# Swapping side chains on an antibody against a PqqD family chaperone

The target is a PqqD family peptide modification chaperone from Alphaproteobacteria, possibly a single domain of it.

Target sequence: MTEFFSFVSKAEKIRCRPEEAGNHLLYNPRTDLLHIVDLRGKQIFDLCDGRAIDDVVREGCALFEGTASTVAAQQVLDFLCALKRRDLVVMR

Starting antibody Fv, numbered sequentially along each chain: VH: QVQLQESGPGLVKPSQTLSLTCTVSGYSSSGVIDWNWIRQHPGKGLEWIGYIDFDGNTYYNPSLKSRVTISRDTSKNQFSLKLSSVTAADTAVYYCARQYYRYYYWGQGTLVTVSS VL: DVVMTQSPLSLPVTLGQPASISCRSSQSLIDYFGINSLEWFQQRPGQSPRLLIYGASDRISGVPDRFSGSGSGTDFTLKISRVEAEDVGVYYCYQRLNSPFTFGQGTKLEIK

Predicted structure:
């Protein structure tokens, strides 16, 4: 995925609302779908400000204290890909 | 394209240290990359040895932990495996592999025989 | 350590017939975000391993669609809908969720 894209940003007009236990709802008006993310998912989404995907992955790894770096990185990158499939972020 | 090549002695005597180097060439991203060593005994399955990550942290299979050291020299685009106190049980084809998420680049493998 | 158990270990198959390989893990392979951290590798005779399936069910680009992966948690299956001569080799499941990372024993697929 990242070898074909370099940067990631939030998609336009995504709405965010906090929920219980640090969860957040992300609403995509283009698909008319709601997506729930936990606090770490919200923190990763917030890193998607046009910066390099590798920087999002590195910073996202810090959210997984005690987890091997390769495991944390794989999880962050998979989550970014899931956000892209849901049109919640764009990659260029 | 990224290419990996293992190099080192093909024959090592028991109780000595097996030492291999993986040389990386071609285009390589600067992301979260794990530099793996994996081995395969003749006619047997694959065994993960360990890796060194992008921050230089090392992770080793406990079955080998006291005998294995993985290191890298970023100035030479190389990473290395040392396995001390070898026995015939360490005879295997040794692979190096660069892993970025699900993207794997494997070396061709090098047979190391431990024999007196 | 996560133990990965494959069945069968030897799989003779008639050309054009389906093949199915089971992999069971001693622990769930579902990661923090709900994604299965289970990979399938193929190793053709004399070659380095190559990744076929990641995330339990997603094919790597260029892998024929006759290969499919399924399962979740602890039980996973690799299927080949119609075996071809080029499919001969050893197939490994592999987990990278918990260090030490571990392979299954391998399943040798051969044409009978």

All structures and binding effects described here were computed, and none was measured.

## Step 1: VH Y101W + VL R96S + VL L97Y

The combination VH Y101W + VL R96S + VL L97Y ranked lower than the starting design. VH Y101 had rested against target L77 and hydrogen-bonded to D78, VL R96 had bonded to target T70 and Q74, and VL L97 had grazed target V71 and Q75. The variant could not be placed reliably, leaving the cause unclear.

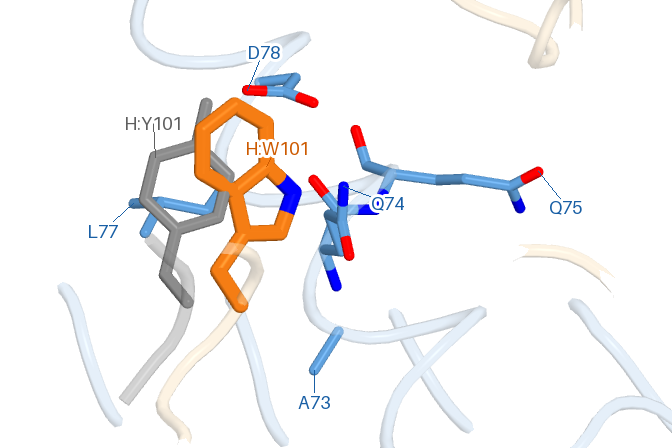
VH Y101W laid onto the earlier pose near target Q74, L77 and D78, with the old side chain gray, the new one orange and target residues blue. Each close-up shows one of several predicted models, with close polar atoms joined by dashes; a bond that most other predictions lack is treated as absent in the text.

## Step 2: VH V32L + VH Y101W

VH V32L + VH Y101W came out ahead in the prediction and became the best design so far. In CDR-H1, leucine extended valine's contact with target V57 to D54 and R58. In CDR-H3, tryptophan kept the hydrogen bond to target D78 while spreading beyond L77 to T2, Q74 and C81. VH D55 also gained a salt bridge with target R58. Both larger side chains plausibly filled spare room, though their contributions could not be separated.

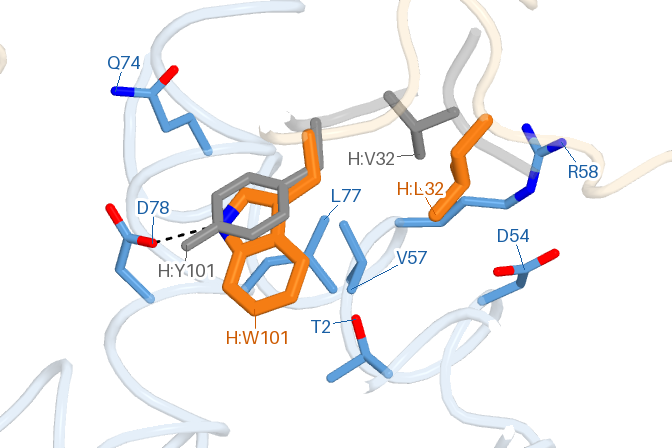
VH V32L and VH Y101W with target T2, D54, V57, R58, L77 and D78.

## Step 3: VL Y32R

The calculation strongly disfavored VL Y32R. This CDR-L1 tyrosine had hydrogen-bonded to target D38, lain against R40 and F64, and bonded through its backbone to Q75. No trustworthy complex emerged with arginine, which may have suffered from bringing a positive charge beside target R40.

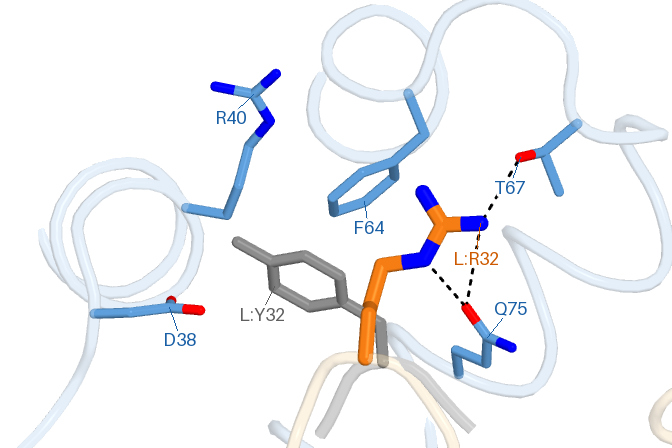
VL Y32R with target D38, R40, F64 and Q75.

## Step 4: VH L32Y + VL F33I

VH L32Y + VL F33I ranked far lower, and its binding position was uncertain. VL F33 had sat against a largely hydrophobic patch of target I44, F64, Q75 and F79, which isoleucine might cover less well. Tyrosine could also have been too bulky where VH L32 met target V57.

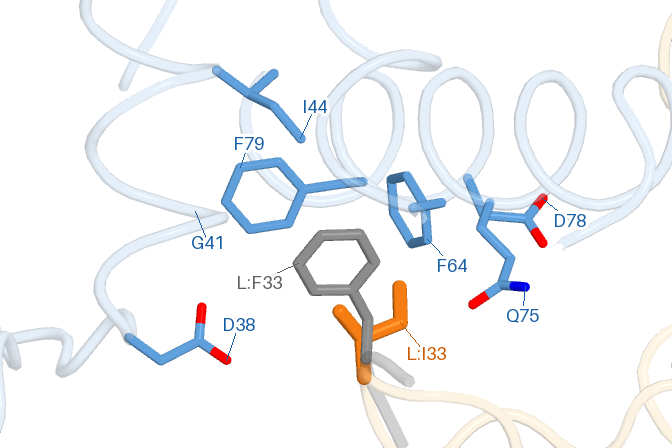
VL F33I with target I44, F64, Q75 and F79.

## Step 5: VH L32F + VH Y100I + VH Y105I

With VH L32F + VH Y100I + VH Y105I, the design fell far behind in the prediction. VH Y100 had leaned on target E3 and L77, whereas VH Y105 had only brushed E3. Without a dependable pose, a lost ring at VH 100 and crowding at VH 32 remained possibilities only.

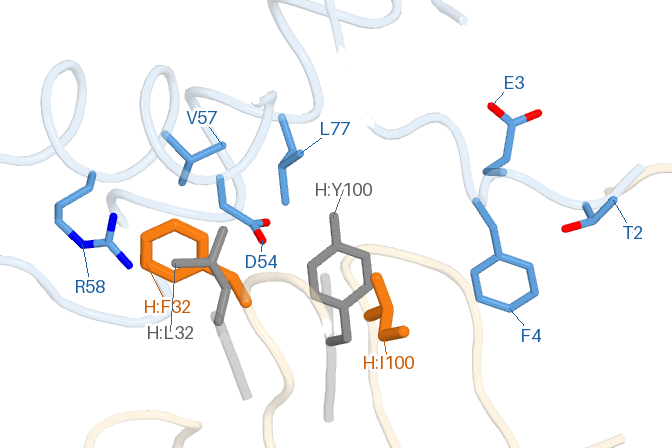
VH L32F and VH Y100I with target E3, D54, V57, R58 and L77.

## Step 6: VL D31T + VL F33Y

VL D31T + VL F33Y was heavily disfavored by the calculation, which settled on no convincing arrangement. Removing VL D31 from beside the likewise negative target D78 would seem harmless. Suspicion therefore fell on the hydroxyl added at VL 33, next to hydrophobic target I44, F64 and F79, although that swap was not tested alone.

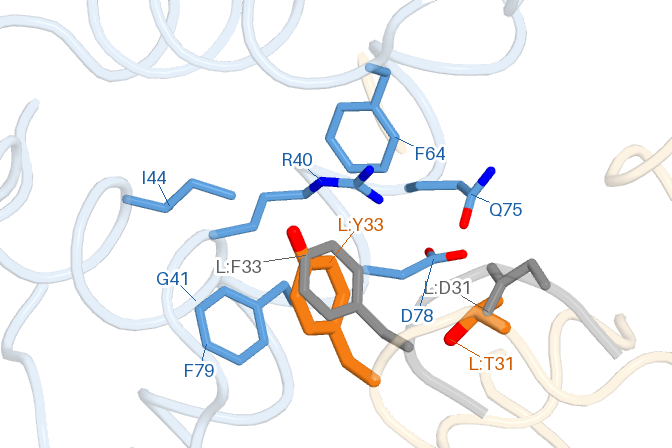
VL D31T and VL F33Y with target I44, F64, Q75, D78 and F79.

## Step 7: VL Y32Q + VL F101R

The pair VL Y32Q + VL F101R ranked lower. Glutamine traded tyrosine's hydrogen bond to target D38 for one to R40. In CDR-L3, arginine made only glancing contact where phenylalanine had covered target T70 and V71. The antibody shifted and CDR-H1 lost its hold on target D54, so the cost may have spread across the interface.

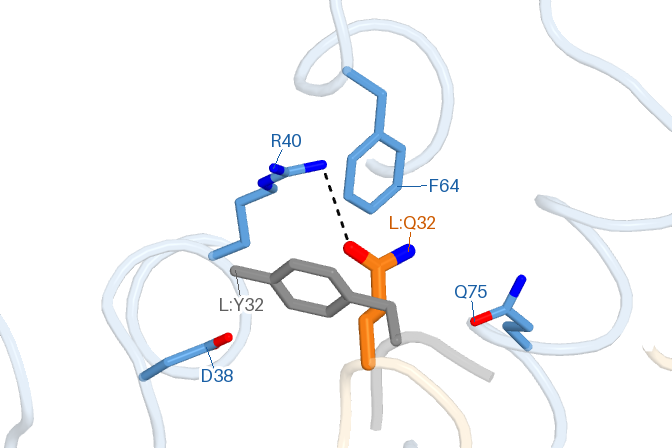
VL Y32Q with target D38, R40, F64 and Q75.

## Step 8: VH G31S

VH G31S was favored by the calculation and carried forward. Glycine had offered target D54 only a backbone hydrogen bond. Serine kept it and added side-chain bonds to target D54 and R58. A small hydroxyl can both donate and accept hydrogen bonds, which probably suited these oppositely charged neighbors.

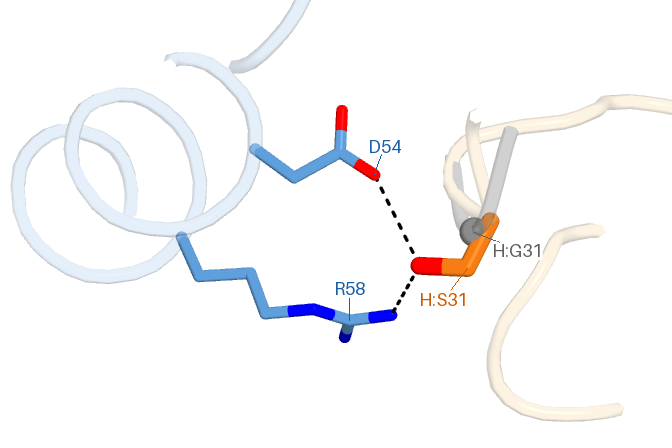
VH G31S with target D54 and R58.

## Step 9: VH L32K + VH D34E

VH L32K + VH D34E came out far behind in the prediction, with no reliable placement. Lysine put a charge where leucine had met target V57, close to the positive R58. Glutamate lengthened a side chain that already reached target T70 for a hydrogen bond. Either could have upset the fit.

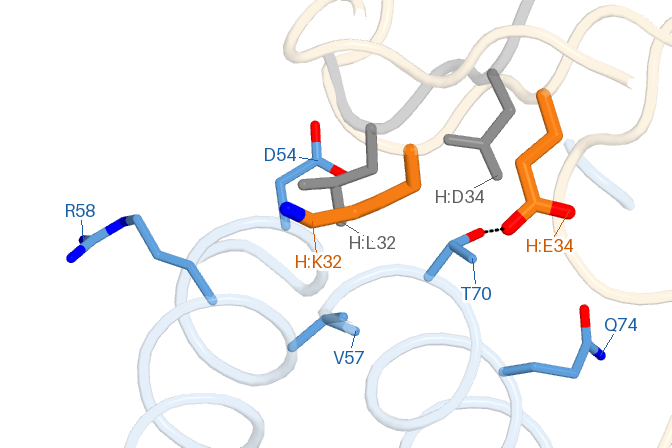
VH L32K and VH D34E with target D54, V57, R58 and T70.

## Step 10: VH D34A + VL I35T

VH D34A + VL I35T ranked higher, and both swaps were kept. Alanine gave up the hydrogen bond to target T70, and threonine made lighter contact with target D78 than isoleucine had. Meanwhile, VH Y51 in CDR-H2 gained hydrogen bonds to target S69 and T70. Shrinking VH 34 may have let that tyrosine settle in, and a polar residue may have been a better neighbor for target D78.

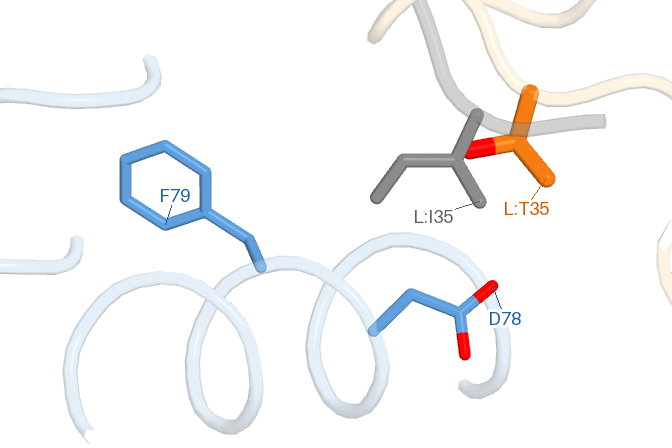
VL I35T with target D78 and F79.

## Step 11: VH A34V + VL S99A

The calculation disfavored VH A34V + VL S99A. Valine pressed against target T70 more than alanine had, while VL 99 had no consistent target contact before or after. The contacts did not explain the decline, but extra packing evidently did not guarantee a better prediction.

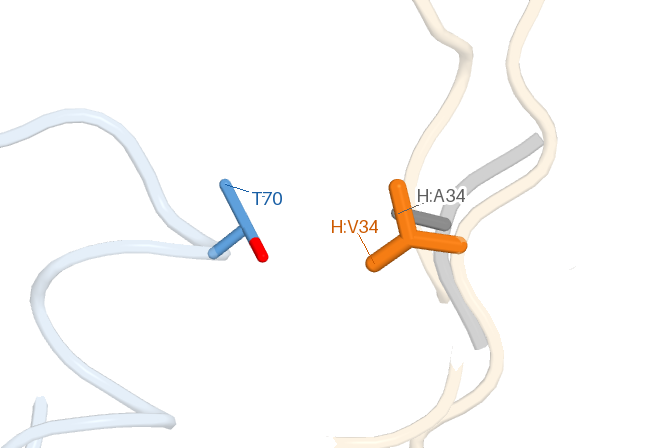
VH A34V with target T70.

## Step 12: VH Y103I + VL D31G + VL R96S

VH Y103I + VL D31G + VL R96S came out ahead in the prediction, becoming the best design so far. Glycine removed the negative charge near target D78, plausibly easing repulsion, and serine preserved arginine's hydrogen bond to target Q74. VH 103 stayed clear of the target, and no single swap could be credited. With VH Y101W and VL R96S now both accommodated, VL L97Y looked the likeliest problem in step 1.

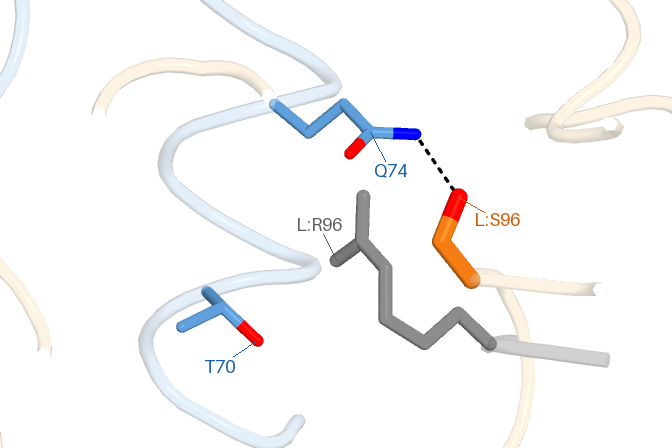
VL R96S with target T70 and Q74.

## Step 13: VH Y100H + VL Y32Q

VH Y100H + VL Y32Q ranked below the best design so far. Histidine lost tyrosine's contact with target L77 and only skimmed E3. Glutamine hydrogen-bonded to target D38 and R40 but no longer packed against D38 or Q75. Those polar bonds perhaps could not make up for the lost aromatic surface.

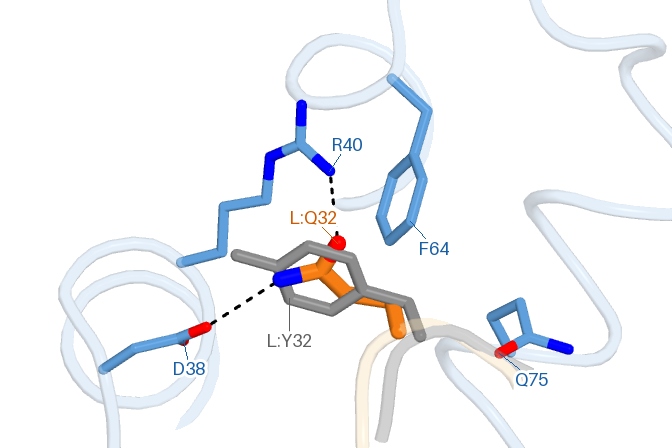
VL Y32Q with target D38, R40, F64 and Q75.

## Step 14: VH Y51T + VL Y32H

VH Y51T + VL Y32H came out about level in the prediction and was not adopted. Threonine lost VH Y51's hydrogen bonds to target S69 and T70, though VH Y59 picked up one to the S69 backbone. Histidine kept a ring against target D38, R40 and F64, hydrogen-bonding to D38 and R40. Either both swaps were tolerated or their effects cancelled.

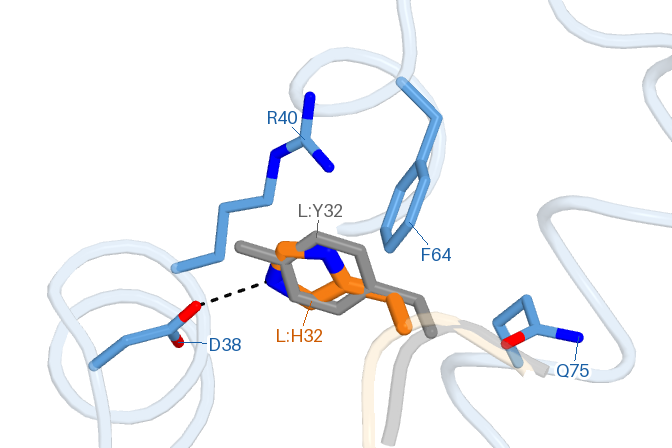
VL Y32H with target D38, R40, F64 and Q75.

## Step 15: VH Y51L + VH F54D + VH R102V

The trio VH Y51L + VH F54D + VH R102V was disfavored by the calculation. Leucine still touched target T70 but made no hydrogen bonds, aspartate lost phenylalanine's contact with target S69, and valine removed arginine's salt bridge to target D78. Since step 14 had held level without VH Y51, the other losses may have mattered more.

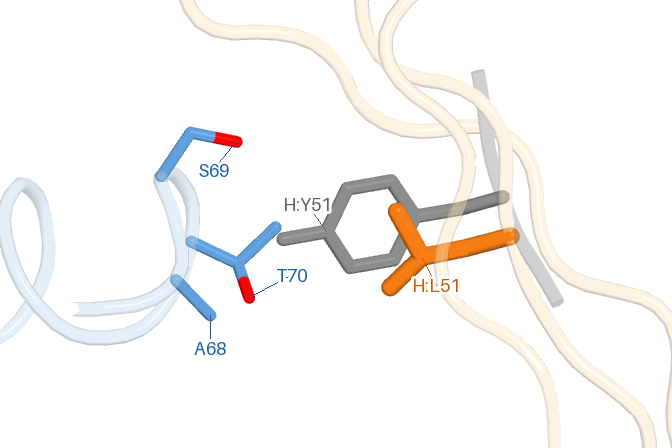
VH Y51L with target A68, S69 and T70.

## Step 16: VH L32I + VH Y59S

VH L32I + VH Y59S ranked about the same, so the best design so far stood. Isoleucine covered target D54 and V57 as leucine had, and also reached R58. Serine gave up tyrosine's contacts with target A68 and S69. This suggested that either aliphatic isomer could serve at VH 32.

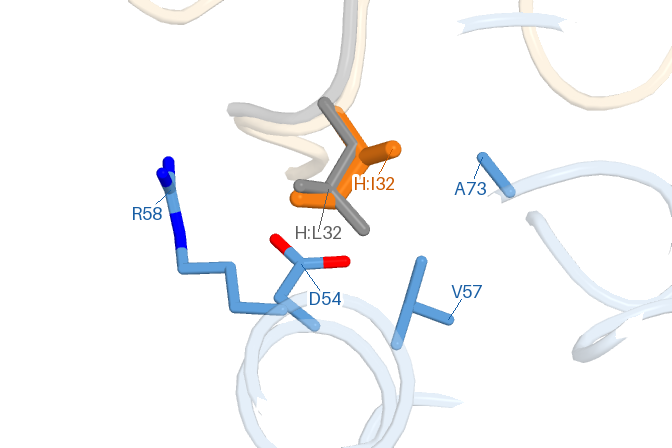
VH L32I with target D54, V57 and R58.

## Step 17: VH R98L

On its own, VH R98L came out behind in the prediction. Arginine had formed a salt bridge with target E3, whereas leucine made no lasting target contact. Nearby VH Y100 also slipped off target L77. The charge pair therefore seemed useful, perhaps partly by steadying CDR-H3.

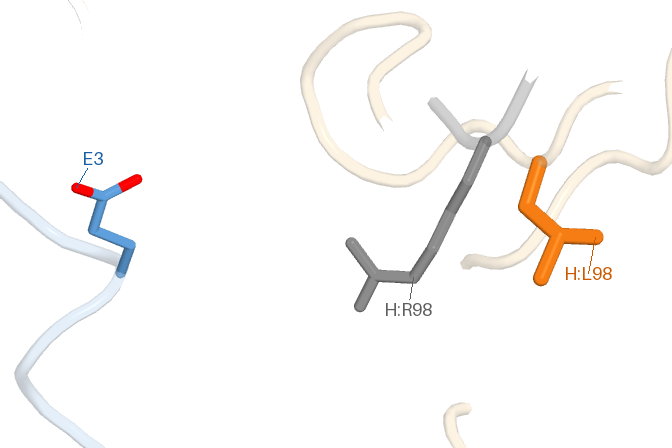
VH R98L with target E3.

## Step 18: VH L32D + VH Q99N + VH Y100N

VH L32D + VH Q99N + VH Y100N ranked much lower. Aspartate lost leucine's packing on target V57 and D54, and D54 may have repelled it. Asparagine at VH 99 scarcely reached target T70, and at VH 100 it left target E3 and L77 altogether. Short polar side chains apparently could not replace that combined surface.

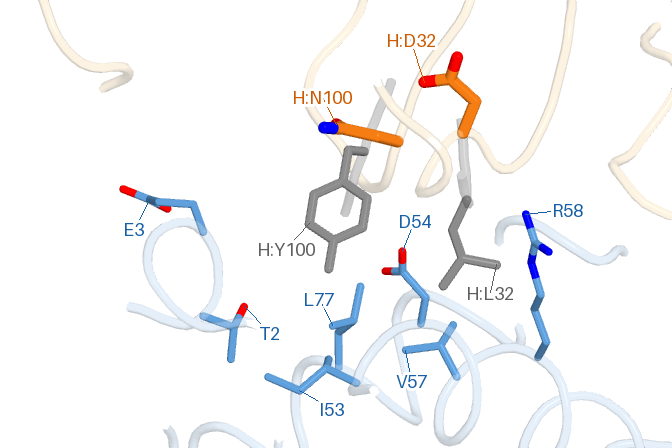
VH L32D and VH Y100N with target E3, D54, V57, R58 and L77.

## What this target wants from a binder

The best design overall came from step 12. It ranked far higher than the start and had a confidently predicted interface. It carried VH G31S + V32L + D34A + Y101W + Y103I and VL D31G + I35T + R96S.

Final sequence: VH: QVQLQESGPGLVKPSQTLSLTCTVSGYSSSSLIAWNWIRQHPGKGLEWIGYIDFDGNTYYNPSLKSRVTISRDTSKNQFSLKLSSVTAADTAVYYCARQYWRIYYWGQGTLVTVSS VL: DVVMTQSPLSLPVTLGQPASISCRSSQSLIGYFGTNSLEWFQQRPGQSPRLLIYGASDRISGVPDRFSGSGSGTDFTLKISRVEAEDVGVYYCYQSLNSPFTFGQGTKLEIK

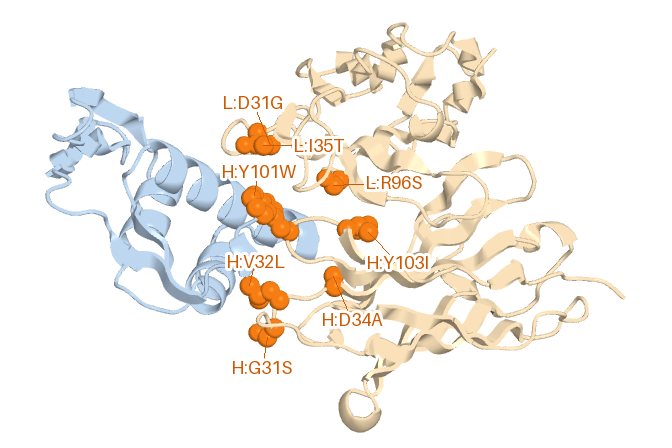
The final complex, with the target pale blue, the binder pale orange and side chains that differ from the start as orange spheres.

The predictions favored large rings at the main packing sites: VH W101 across target T2, L77 and C81, VH Y100 against target E3 and L77, and VL F33 on target I44, F64 and F79. VL 32 did best with a polar ring beside target D38 and R40, either tyrosine or possibly histidine. VH 32 suited leucine or isoleucine against target V57.

Around these, the calculation favored serine at VH 31 for target D54 and R58, and arginine at VH 98 for target E3. The best design also paired VH R102 with target D78 and kept VH 34, VL 31 and VL 96 small. Only the preferences at VH 31, VH 98 and VL 32 were tested by single swaps, so the rest are less certain.

The predictions argued against arginine at VL 32 and against losing the salt bridge to target E3. More tentatively, they discouraged charged or aromatic residues at VH 32, replacing VH Y100 or VL F33, and placing an acid beside target D78.